# Side-chain replacements in a minibinder against a DUF7053 protein

The target was a DUF7053 domain-containing protein from Pleosporomycetidae: MLSTTATLHHVTHLPGSISFEQAVEQLHNHVMLIQLDPEYNTHEDLPSDPSAPKEKRYKITDHMNALPAGLWGTTVTFEAHMTDLDDGVLWVIKAPMGLTQRTTWRCLKTEGLSEEDKATGMKDGEWSLVEDVEIQANRLLVGTVKGKCEENWKGTHSRFLTYLRESAA

The starting design was a helical minibinder of 76 residues: SEEEEERRIERAFELIGQAVEAVRNGEDTDDLVRRIGAALLKLPEHEAIFLSVILHNLGPEFLDRVVAAIEERRRQ

The site was largely hydrophobic. Binder helix 1 lay against target M1, M97, N138 and L140. Helix 3 ran from the target's W72 loop, across strand residues V76, A95 and P96, to the helix bearing L140, L141 and T144. Binder helices 2 and 4 met the loop carrying P68, L71 and W72.

All structures and binding effects described here were computed, not measured.

## 1. E47M

E47M ranked about level with the starting design. Glutamate and methionine both rested against target M97, so removing the charge from this helix 3 position brought no new partner. The replacement was not kept.

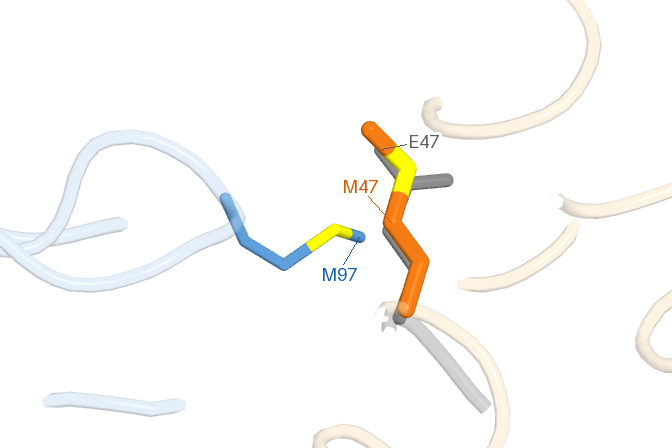
Binder replacement E47M beside target M97, with the old side chain in gray, the new one in orange and target residues in blue. Only one of the repeated predictions is pictured each time, with dashes for its possible hydrogen bonds; the text follows the consensus of the predictions, so the two can differ.

## 2. L40V/R74G

L40V/R74G left the ranking essentially unchanged and was set aside. In helix 2, the shorter valine still reached target W72, which binder S52 now touched as well. Glycine in helix 4 gave up only the arginine's glancing contact with target L71.

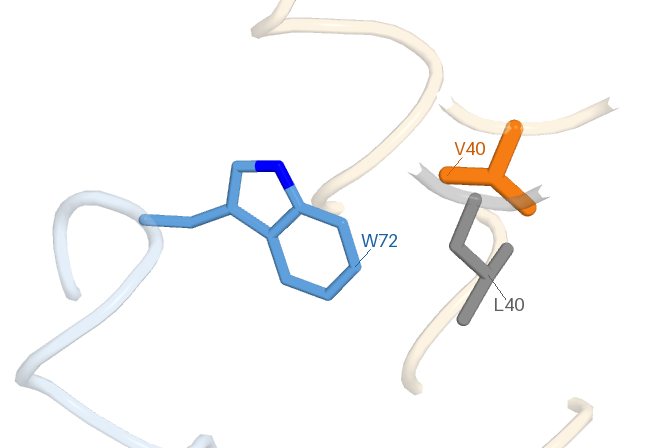
L40V next to target W72.

## 3. V67F

V67F made no appreciable difference to predicted binding. The ring extended this helix 4 position's reach from target P68 and L71 to W72, and helix 1 picked up contacts with target M1 and L141. More contact did not mean a better rank, and the start remained the running best.

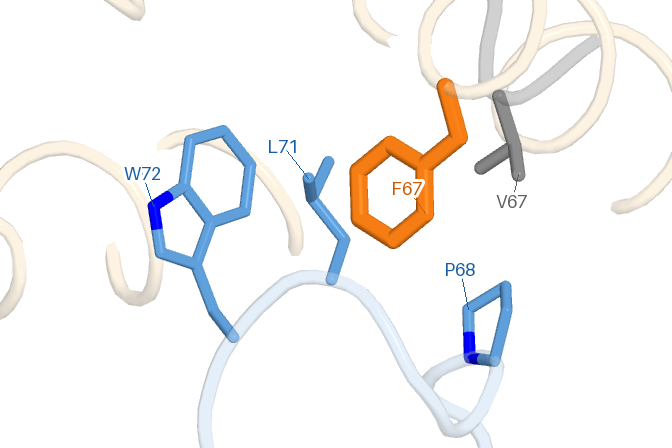
V67F with target P68, L71 and W72.

## 4. F13Y/V53I

F13Y/V53I ranked much like the start and was not adopted. Tyrosine in helix 1 retained the phenylalanine's partners, target M1, M97, N138 and L140. In helix 3, isoleucine stayed against target T144 and also reached M64, with no net benefit for the pair.

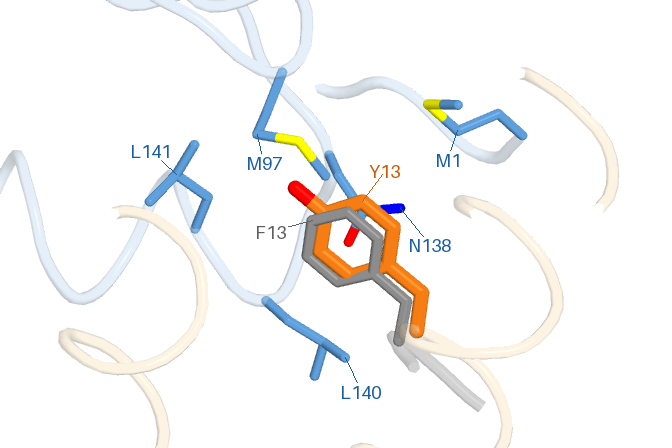
F13Y among target M1, M97, N138, L140 and L141.

## 5. E10D/H46Q

E10D/H46Q ranked better and became the running best. In helix 1, the shorter aspartate only grazed target M1. In helix 3, histidine had leaned on target P96, whereas glutamine lay against V76 and hydrogen-bonded to the backbone of T75 and T77. An amide can both donate and accept hydrogen bonds, which suits an exposed strand edge. That is a plausible source of the gain, though the replacements were not tested separately.

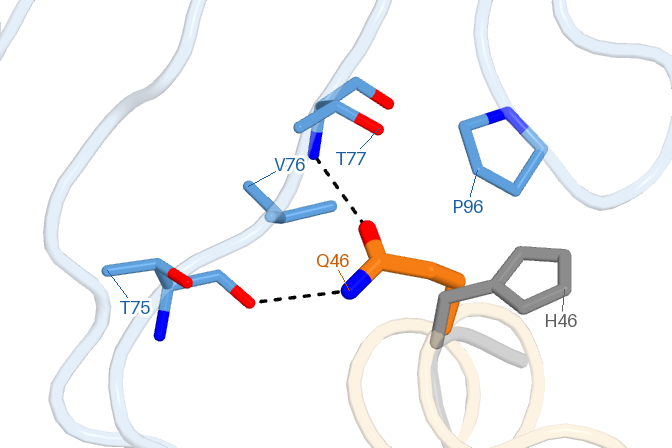
H46Q alongside target T75, V76, T77 and P96.

## 6. V20E/N57D

V20E/N57D was predicted to improve binding, and both replacements were carried forward. Valine in helix 1 had made no persistent target contact, but glutamate formed a salt bridge with target R139. Aspartate in helix 3 preserved the asparagine's hydrogen bond to target T144 and also packed against that residue. Either change, or both, could have helped.

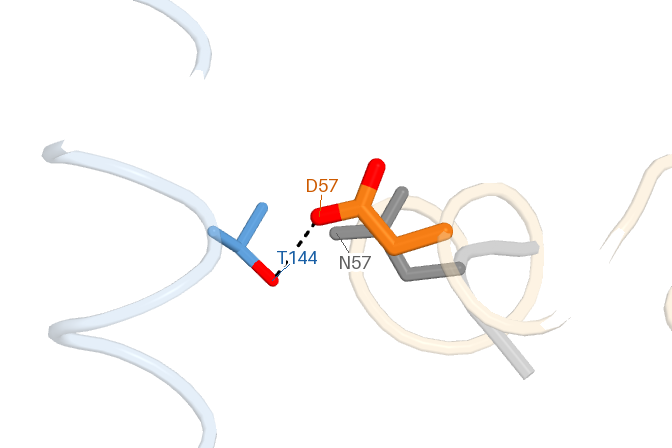
N57D beside target T144.

## 7. F13T

F13T ranked worse than the running best and was dropped. The binder's phenylalanine had spanned target M1, M97, N138 and L140, while threonine reached only L140. A small polar side chain probably left this mostly hydrophobic patch underfilled.

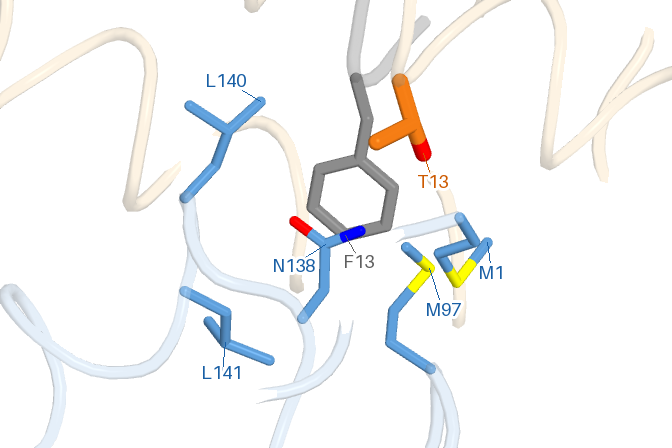
F13T with target M1, M97, N138, L140 and L141.

## 8. I54Y/D57T

I54Y/D57T, both in helix 3, was predicted to impair binding. Tyrosine kept the isoleucine's contacts with target L140 and L141 and added T144, but threonine lost the aspartate's hydrogen bond to T144. Helix 1 also loosened, losing the E20 salt bridge, the F13 contact with target M1 and the I16 contact with L140. The bulky ring may have displaced that helix, though the lost hydrogen bond could matter too. Neither replacement was kept.

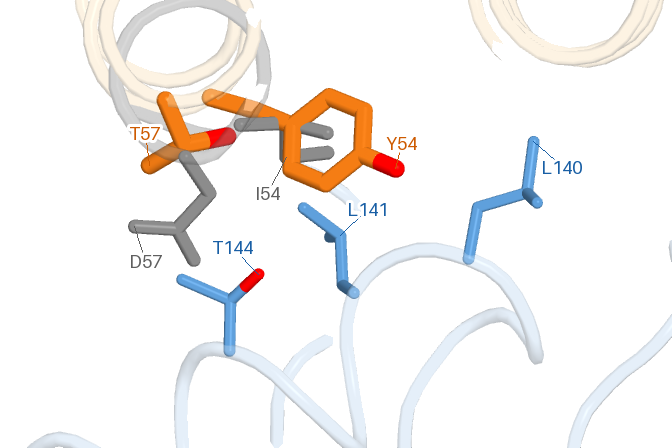
I54Y/D57T facing target L140, L141 and T144.

## 9. R74I

With R74I the ranking held steady, and so did the running best. Isoleucine, like arginine, merely brushed target L71, suggesting that this end of binder helix 4 was too peripheral for a hydrophobic side chain to help.

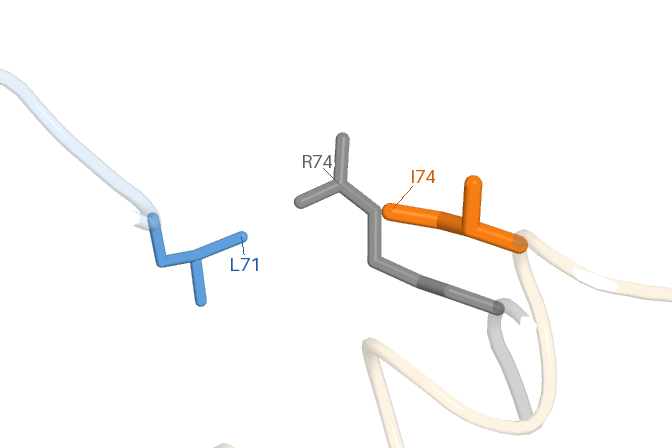
R74I near target L71.

## 10. E47D

E47D was neutral in the predictions and was not retained. The shorter acid still touched target M97, so this binder position seemed to tolerate a change in length as well as charge.

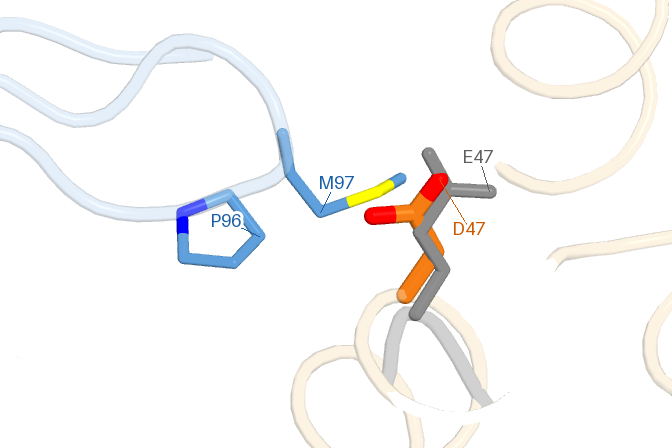
E47D with target P96 and M97.

## 11. I54E/L63F

I54E/L63F ranked worse and was discarded. Glutamate remained against target L140 and L141, adding hydrogen bonds to the L141 backbone and to T144. Phenylalanine at binder position 63 traded a marginal contact with target L67 for packing against P68. Elsewhere, binder E47 and I49 gained contacts, while V53 lost T144. The new hydrogen bonds may not have repaid the cost of burying a carboxylate beside leucines, but L63F could share the blame.

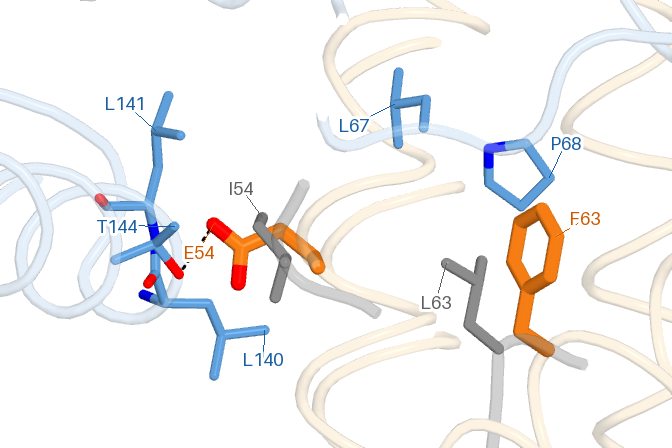
I54E/L63F with target L67, P68, L140, L141 and T144.

## 12. V53A

V53A ranked better, giving a new running best. The binder's valine had pressed against target T144 and K148, whereas alanine only skimmed M64 and T144. The contacts alone do not explain the gain. A smaller side chain may have let helix 3 settle more comfortably, and alanine favors helices more than valine does.

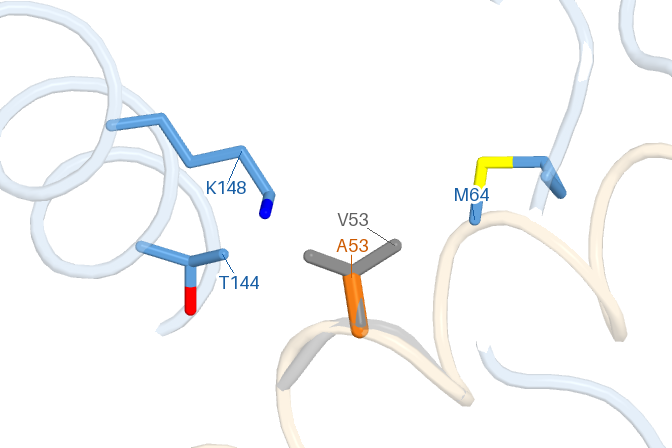
V53A near target M64, T144 and K148.

## 13. F13M

F13M ranked far worse and was rejected. Methionine held on to target M97, N138 and L140 but lost M1 and L141. Hydrophobicity alone appeared insufficient, perhaps because a flexible chain cannot replace a broad, rigid ring. The contacts do not explain why the drop exceeded that for threonine, which was tried in an earlier background.

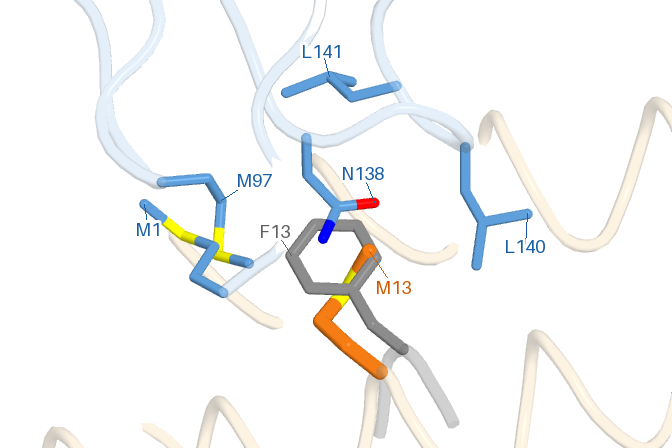
F13M among target M1, M97, N138, L140 and L141.

## 14. I54V

I54V was predicted to improve binding and joined the running best. Valine touched target L140 and L141 just as isoleucine had, so no change of partners explained the result. Together with the tyrosine and glutamate variants, it suggested that this binder position suits a compact nonpolar residue.

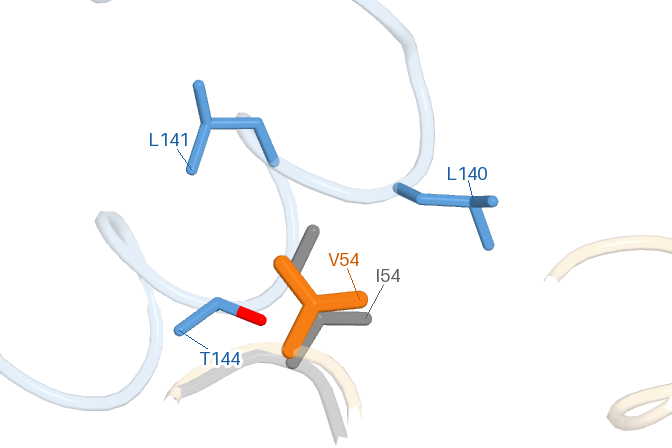
I54V facing target L140, L141 and T144.

## 15. D10E/F13Y

D10E/F13Y ranked worse, leaving the running best in place. Binder D10 now lay against target M1, which the restored glutamate only grazed. Tyrosine kept most of the phenylalanine's partners but lost L141. Since tyrosine had been tolerated in variant 4, the cost could reflect the reversion at position 10, the altered background, or both.

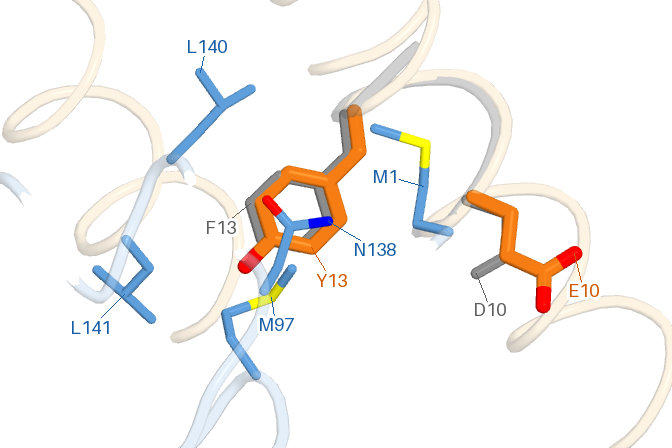
F13Y, from the D10E/F13Y variant, with target M1, M97, N138, L140 and L141.

## 16. E20Y/A48M

E20Y/A48M was predicted to impair binding severely and was not carried forward. Tyrosine exchanged the salt bridge with target R139 for contact with L140. Methionine in helix 3 touched target W72, as alanine had, but binder L40 lost W72 and I49 lost M64, while L63 gained P68. Both the missing charge pair and crowding around the tryptophan were plausible causes.

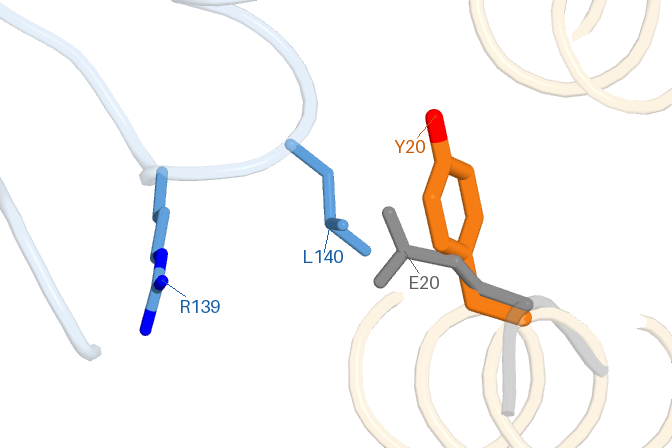
E20Y beside target R139 and L140.

## 17. E47M

E47M, now in the newer background, again ranked about the same and was left out. Methionine kept the glutamate's contact with target M97, and binder L63 gained one with P68, to no evident effect.

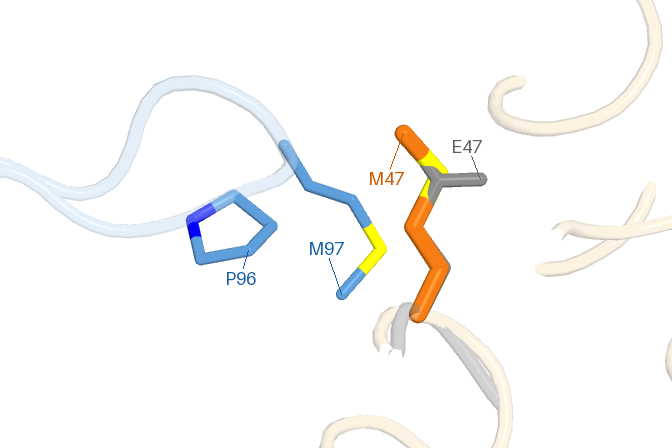
E47M with target P96 and M97.

## 18. I9V

I9V scarcely moved the ranking and was not adopted. The shorter helix 1 side chain retained target M97 but lost M1, while binder L63 again reached P68. Isoleucine's extra reach seemed dispensable.

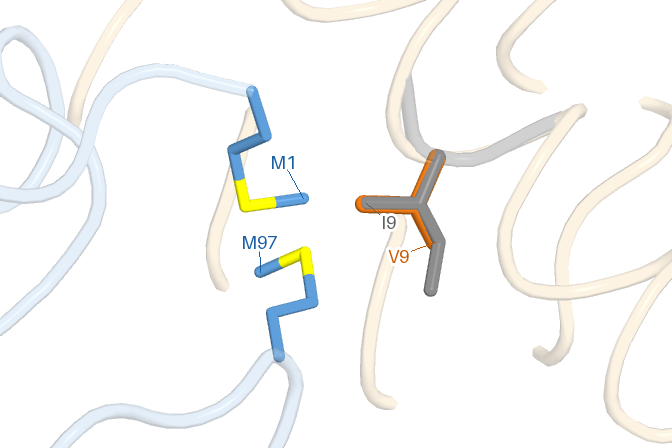
I9V near target M1 and M97.

## The final design

The overall best was variant 14, which carried E10D/V20E/H46Q/V53A/I54V/N57D. It ranked far better than the start, and its interface was predicted with confidence.

Its sequence was: SEEEEERRIDRAFELIGQAEEAVRNGEDTDDLVRRIGAALLKLPEQEAIFLSAVLHDLGPEFLDRVVAAIEERRRQ

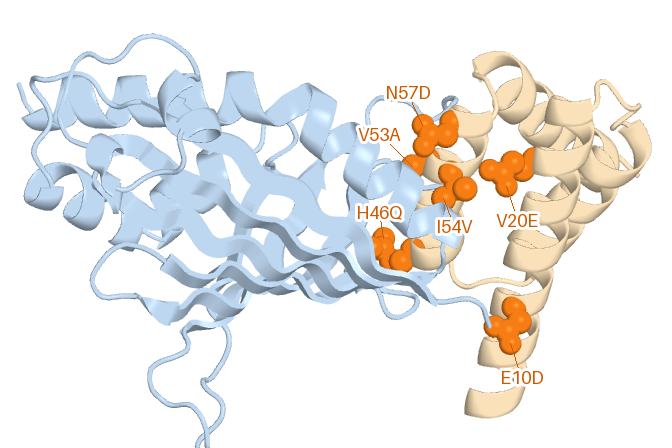
The final complex, with the target in pale blue, the binder in pale orange and side chains that differ from the start as orange spheres.

## What this target wants

The predictions favor a hydrophobic center that fits without crowding. Binder position 13 did best with an aromatic ring, most dependably phenylalanine, spanning target M1, M97, N138, L140 and L141. Position 54 favored valine against target L140 and L141, with alanine next door at 53. Binder I49, F50 and L51, never varied, covered the surface from target M64 and W72 to M97, while L40, A48, V67 and I70 lined the W72 loop.

Around that center, the favored designs had polar side chains with specific partners: binder Q46 for the backbone of target T75 and T77, E20 for R139, and D57 for T144, with D10 beside M1. These arrived in pairs, so their individual contributions remain uncertain.

The predictions argue against threonine or methionine at binder position 13. Less firmly, because the replacements were paired, they discourage bulk or charge at 54, bulk at 48, and giving up the acids at 20 and 57. Positions 9, 40, 47, 67 and 74 tolerated the replacements tried but offered no predicted gain.